# A nanobody against S-adenosylmethionine decarboxylase, mutant by mutant

Our target is the S-adenosylmethionine decarboxylase proenzyme from the Microgenomates group, or possibly one domain of it: MEPLRYHIIIDVNDVGDKELNDGPALSTFLNTLPGMIGMKVLNPPVVIEGVPENPGITGFVIIDFSHISIHTFTIYKKAMVDIFSCKKYSQEEALQAVLKHFNADRSKAKIKEVSWGL

We start from this 125-residue nanobody: EVQLVESGGGLVQPGGSLRLSCAASGFTFSSAYMAWFRQAPGKEREGVSGIIIYSGLTYYADSVKGRFTISSDNAKNTVYLQMNSLRPEDTAVYYCARLEYVEDDSGRLERKLYWGKGTLVTVSS

The two are predicted to dock like this:
């Protein structure tokens, strides 16, 4: 029996303002992260600056096996990563790539696998 | 005891300009995120602009980009909103706000907004 969903959420805390607000760097990261976990980008990532009610940036990329999203919360000093795929991938490789992008060590991150509907 | 006092509202013709001020006290201004919101009659309060004081990073609603500029004078603990090319749809009560997140007793983060009393801007012929 093969799961239809491999879904992780990664929260990175105490992130510096530079890393939280660098739109070009986030776009580059969303272009490269899929390859690190065995997937292909189907369209260039979209990275959009947040609204005054919710400062930060949001990036989204469509991959051959679903999508990846990243939202940064400038006021929280927090980044949230959502990797949703119907194809298995290394959670550890994804986590290490995310930590490197946000210049954070593992003690600043929480990772949870979502197994809803399995 | 966060206190936010807006001033500078008034009546202006379309195409005109106004500058709003917000004097802030009761918190560490240099580390804050300060914002302007507005509420038109019959509408929900909406974000207009925001600034991260220490870094100077700014955010704007699409409807005001290119016309409004947020800034601060950190020595005076004051945030400004320069409003140019005003339109009738900019008519609203404008509120200064401080937005932060606080942790409750259960460890959950809650978004908290502190509001001024608002200043009325009317754009009319």

The site on the target combines helical residues D17, K18, N21, T74, I75 and Y76 with loop residues G50, P52, E53, P55 and G56. Numbering runs sequentially along each chain, without an antibody scheme. Every structure and outcome here is computed rather than measured, so real binding may differ.

## I52→T + Y59→F

We begin in the binder's CDR2. I52 rests on target T74, while Y59 hydrogen-bonds to target N21 and T74 and lies against E49, P52, P55 and G56.

The I52→T + Y59→F variant is predicted to bind better and becomes the running best. T52 only grazes target D17 and T74. F59 gives up the hydrogen bonds but stays on target P52, P55 and G56, a surface that plausibly suits a plain ring. Binder S55 also takes over from Y54 in packing against target D17. This mutant alone cannot divide the credit.

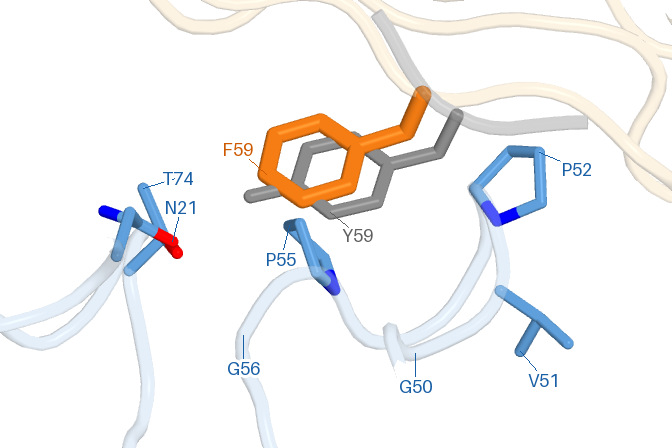
Y59→F near target N21, P52, P55, G56 and T74, with the old side chain gray, the new one orange and target residues blue. The close-ups each come from a single predicted structure, whose polar contacts are dashed; the text goes by what most predictions agree on, which may be fewer bonds.

## Y101→P

In CDR3, binder Y101 sits against target I75 and Y76. Here's what Y101→P does in the model: it raises affinity, so we carry it forward.

Proline touches the same residues, and the backbone of binder E110 gains a hydrogen bond to target Y76. Proline restricts backbone motion, so it may hold CDR3 in a shape that fits.

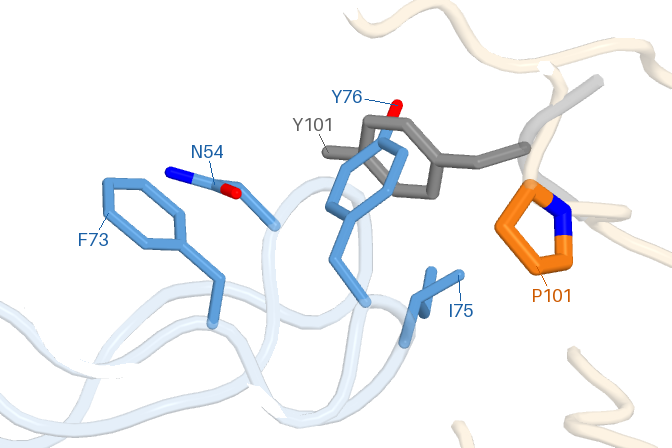
Y101→P beside target I75 and Y76.

## F59→Y

Now we restore the hydroxyl on binder F59, which lies on target P55. Introduced into the running best, F59→Y is a predicted setback for binding.

Tyrosine hydrogen-bonds to target N21 and T74 again, yet we keep phenylalanine. A hydroxyl must shed water to enter an interface, and these bonds may not repay that cost.

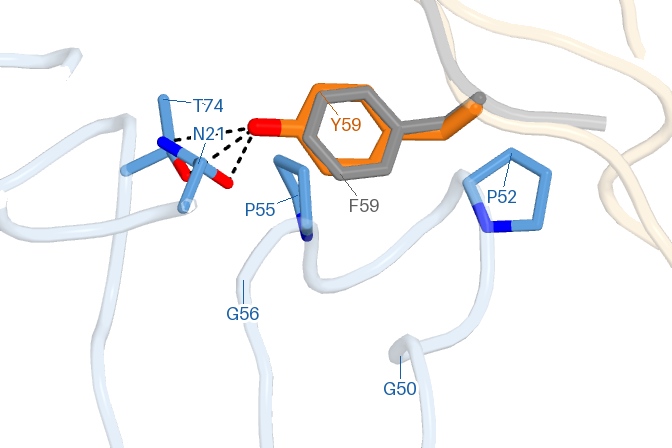
F59→Y among target N21, P52, P55 and T74.

## G50→I + P101→M

Binder G50, in CDR2, only brushes target P52, and binder P101 meets target I75 and Y76. This variant is expected to be far less able to bind.

M101 keeps proline's partners, and I50 presses on target P52 and P55. But binder Y33 loses its hydrogen bond to the target P52 backbone and its contact with P55, and binder L99 leaves target E53. Crowding at position 50 is a possible cause, though both mutations may contribute.

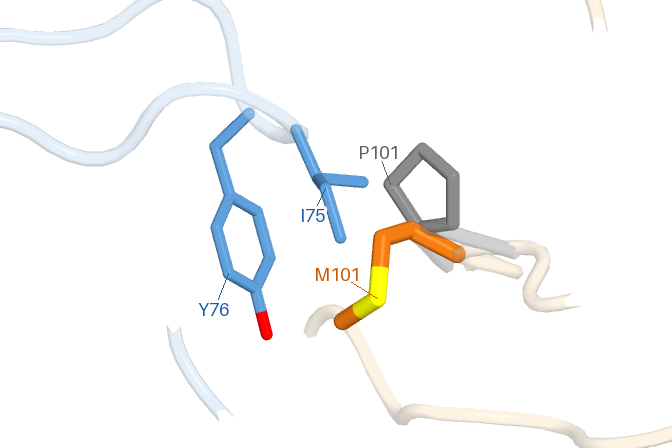
P101→M beside target I75 and Y76.

## Y33→R + R111→I

Binder Y33, in CDR1, hydrogen-bonds to the target P52 backbone and lies against P55 and I75. Binder R111, in CDR3, hydrogen-bonds to target E53, N54 and Y76 and touches I75.

Here's what the pair does: it sharply lowers predicted affinity. The model cannot place this binder reliably, so we have no new contacts to read. Arginine may be a poor substitute for a ring on a nonpolar patch, but we cannot separate the mutations.

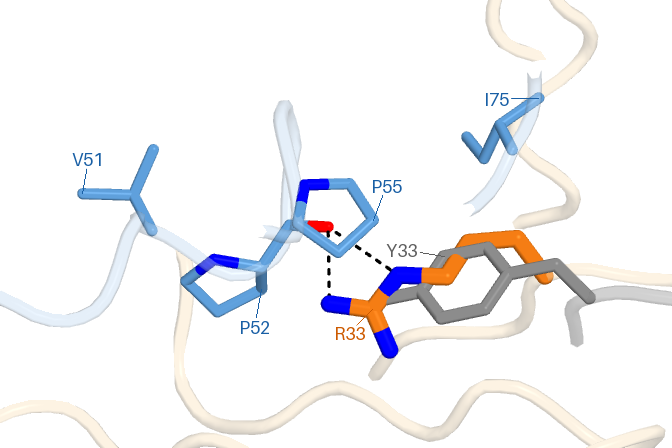
Y33→R with target V51, P52, P55 and I75.

## F59→Y + R111→P

Binder F59 rests on target P55, and binder R111 reaches target E53, N54, I75 and Y76. Together, these mutations are a setback for modelled binding.

Y59 again bonds to target N21 and T74, while P111 retains only a contact with target Y76. F59→Y is already unfavorable alone, so we learn little about the proline.

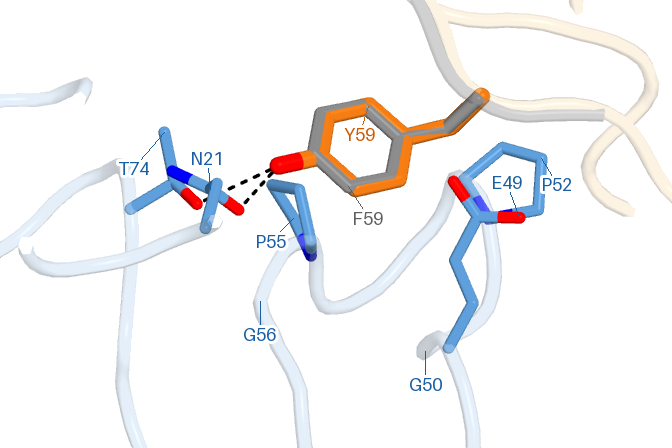
F59→Y near target N21, E49, P52, P55 and T74.

## L57→Y + R111→L

Binder L57, in CDR2, lies against target D17 and N21, and binder R111 has its hydrogen bonds to target E53, N54 and Y76. The L57→Y + R111→L variant is predicted to bind better, and it is our new running best.

Y57 extends the contact to target K18, and L111 settles on target I75. The arginine's hydrogen bonds disappear, as does the one from binder E110 to target Y76. Broader packing on the helix or a nonpolar partner for I75 may outweigh those losses; either mutation could be responsible.

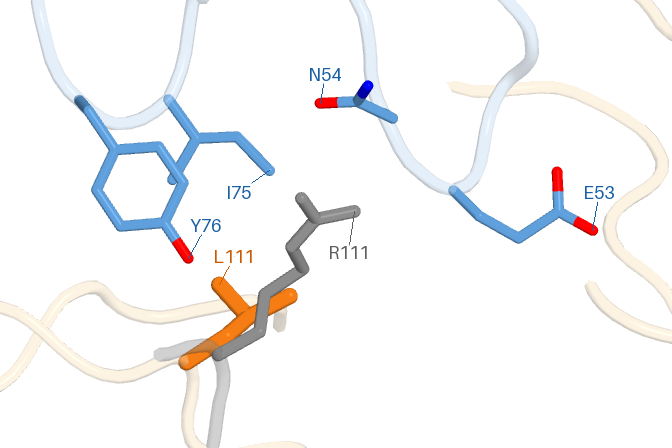
R111→L near target E53, N54, I75 and Y76.

## Y33→E + S55→G

Binder Y33 spans target P52, P55 and I75, while binder S55 hydrogen-bonds to target D17. Here's the computed effect of these mutations: affinity falls steeply.

No dependable pose emerges. Glutamate would bring a charge to a nonpolar patch, and glycine has no hydroxyl to offer the aspartate, so both are suspects.

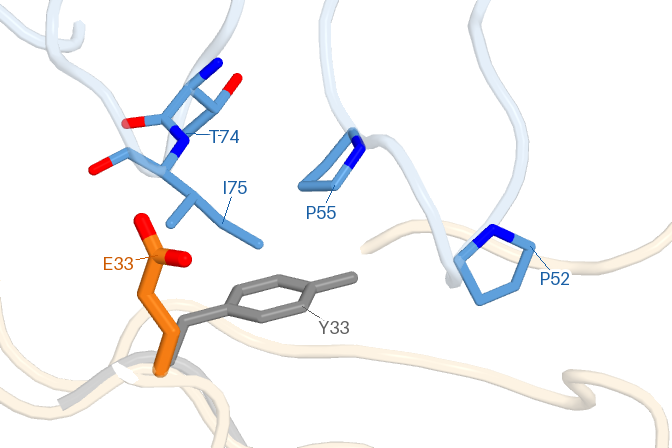
Y33→E, with the variant laid onto the earlier design's pose, near target P52, P55, T74 and I75.

## Y33→W + P101→F

Next we put a larger ring where binder Y33 meets target P52, P55 and I75, and an aromatic where binder P101 meets target I75 and Y76. The combination is a major predicted setback.

The binder's placement is again uncertain. Tryptophan cannot reproduce tyrosine's hydroxyl, and phenylalanine removes proline's restraint; either might matter.

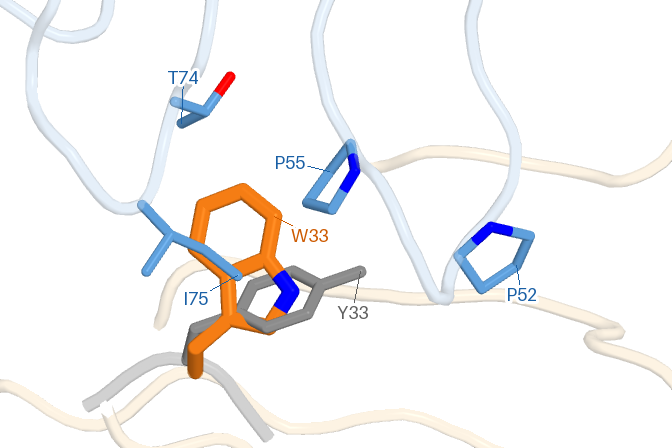
Y33→W with target P52, P55, T74 and I75.

## F59→V + P101→F

Binder F59 covers target P55 and G56, and binder P101 touches target I75 and Y76. This variant is expected to leave the binder much less able to bind.

V59 contacts target V51 and P52 instead, perhaps being too short to cover the ring's patch. F101 keeps proline's partners, so the contacts don't reveal its share of the loss.

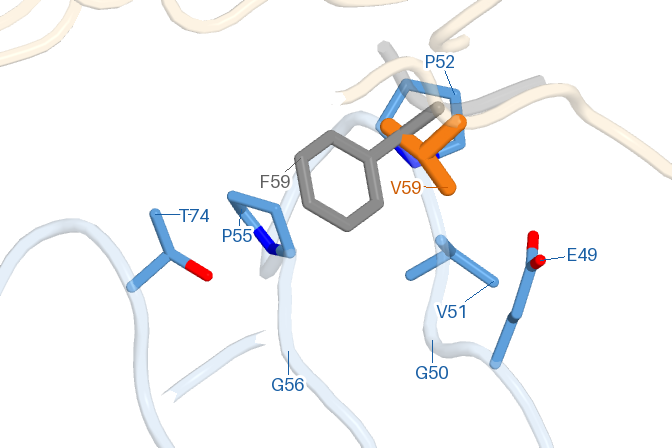
F59→V beside target V51, P52, P55 and G56.

## G50→P + L99→Y

Binder G50 skims target P52, and binder L99, in CDR3, leans on target I75. Here's what this pair does to modelled affinity: it lowers it greatly.

P50 contacts target P52 and P55. Y99 touches target P55 and I75 and bonds to the P52 backbone, while binder Y33 loses that bond and its P55 contact. Binder F59 gains contacts with target G50, V51 and P52, and binder Y57 leaves target D17. The added bulk appears to rearrange the interface for the worse.

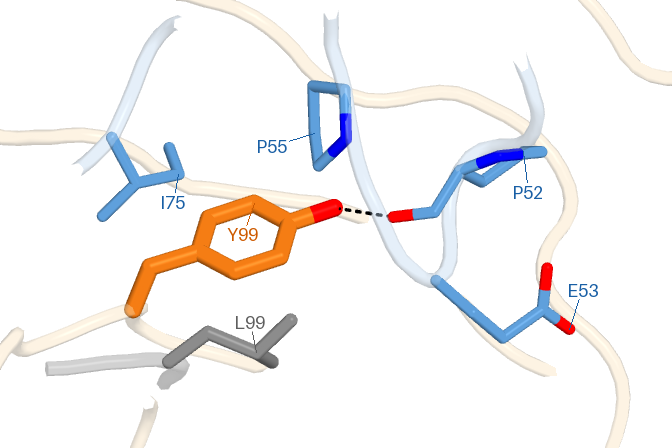
L99→Y among target P52, E53, P55 and I75.

## Y33→L + P101→L

Leucines now replace binder Y33, on target P52, P55 and I75, and binder P101, on target I75 and Y76. Introduced together, they are a large setback for predicted binding.

The model finds no trustworthy arrangement. Nonpolar character alone seems insufficient at one or both positions.

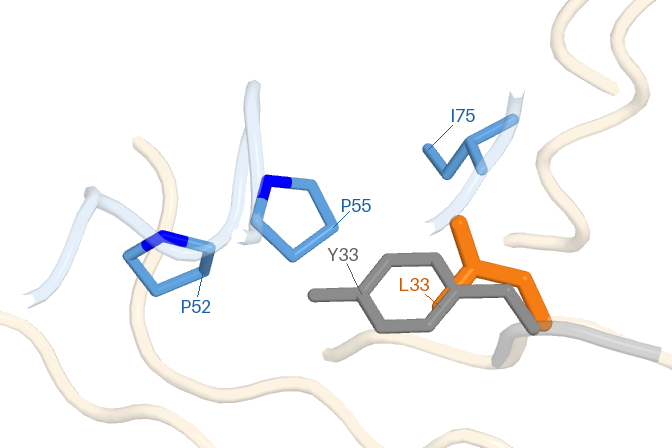
Y33→L, with the variant laid onto the earlier design's pose, near target P52, P55 and I75.

## G50→V + Y57→Q

Binder G50 lies just within reach of target P52, and binder Y57 covers target D17, K18 and N21. The variant is predicted to be far less able to bind.

V50 meets target P52 and P55, and binder Y33 again loses its hold on them. Q57 keeps only target N21, and binder S55 stops packing on target D17. New contacts from binder F59 to target T74 and binder A61 to target P52 apparently don't compensate.

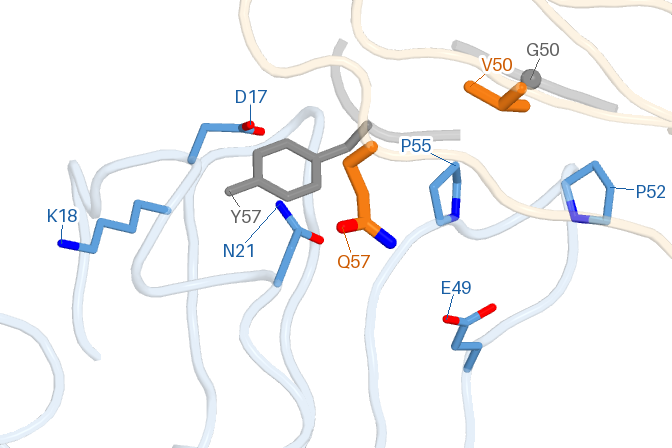
G50→V + Y57→Q with target D17, K18, N21, P52 and P55.

## G50→I

Now binder G50, with its faint contact to target P52, changes by itself. Here's what G50→I does in the prediction: it cuts affinity sharply.

Isoleucine packs against target P52 and P55, binder Y33 loses both, and framework F37 loses target E53. Y33 suffers the same way with isoleucine, proline and valine here, so glycine probably leaves room for the target loop to sit against it.

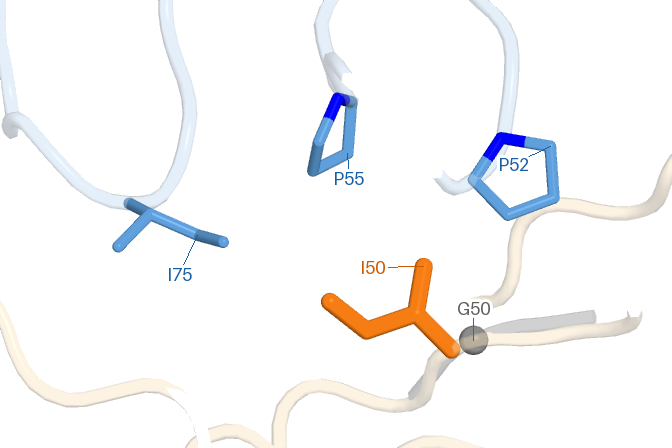
G50→I beside target P52, P55 and I75.

## L109→F

Binder L109, in CDR3, rests on target Y76. L109→F is a roughly neutral change for predicted binding, and we keep leucine.

Phenylalanine touches the same tyrosine, which suggests that either nonpolar side chain serves.

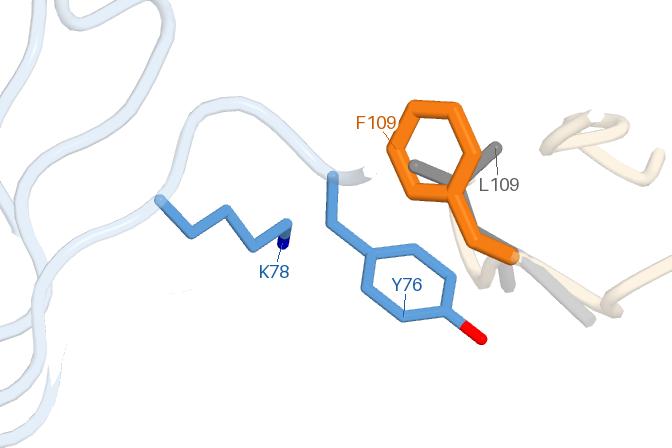
L109→F near target Y76 and K78.

## The resulting design

Our best design carries I52→T + L57→Y + Y59→F + Y101→P + R111→L. It is predicted to bind far better than the starting nanobody, with a confidently modelled interface.

Its sequence is: EVQLVESGGGLVQPGGSLRLSCAASGFTFSSAYMAWFRQAPGKEREGVSGITIYSGYTFYADSVKGRFTISSDNAKNTVYLQMNSLRPEDTAVYYCARLEPVEDDSGRLELKLYWGKGTLVTVSS

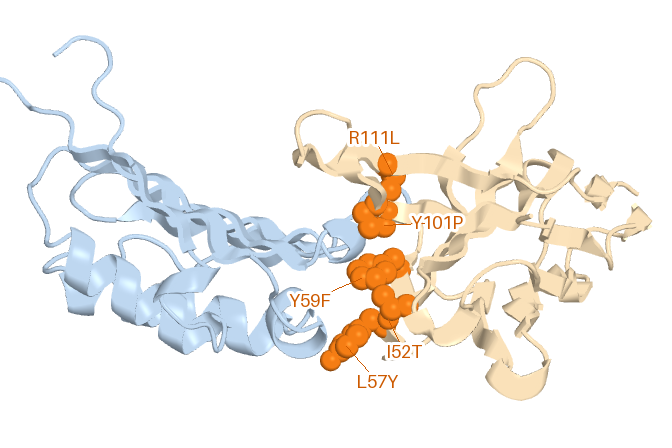
The whole final complex, with the target pale blue, the binder pale orange and side chains that differ from the start as orange spheres.

## What this target wants

At the target's P52–P55 loop, the predictions favor tyrosine at binder position 33, glycine at 50 and phenylalanine at 59, with framework F37 and the G47 backbone meeting target E53. Every replacement of Y33 loses the pose, although each comes with a second mutation.

Around target I75 and Y76, they favor nonpolar side chains: proline at binder 101, leucine at 99 and 111, and leucine or phenylalanine at 109. On the target's D17–N21 helix, the best design uses binder S55 for a hydrogen bond and Y57 for broad packing. Positions 55, 57, 99 and 111 are never changed alone, so those preferences are less certain.

The predictions argue against filling the space at binder position 50, replacing Y33, or restoring the hydroxyl at 59. On this surface, an extra contact or hydrogen bond can come with weaker predicted binding, so check what it displaces or buries.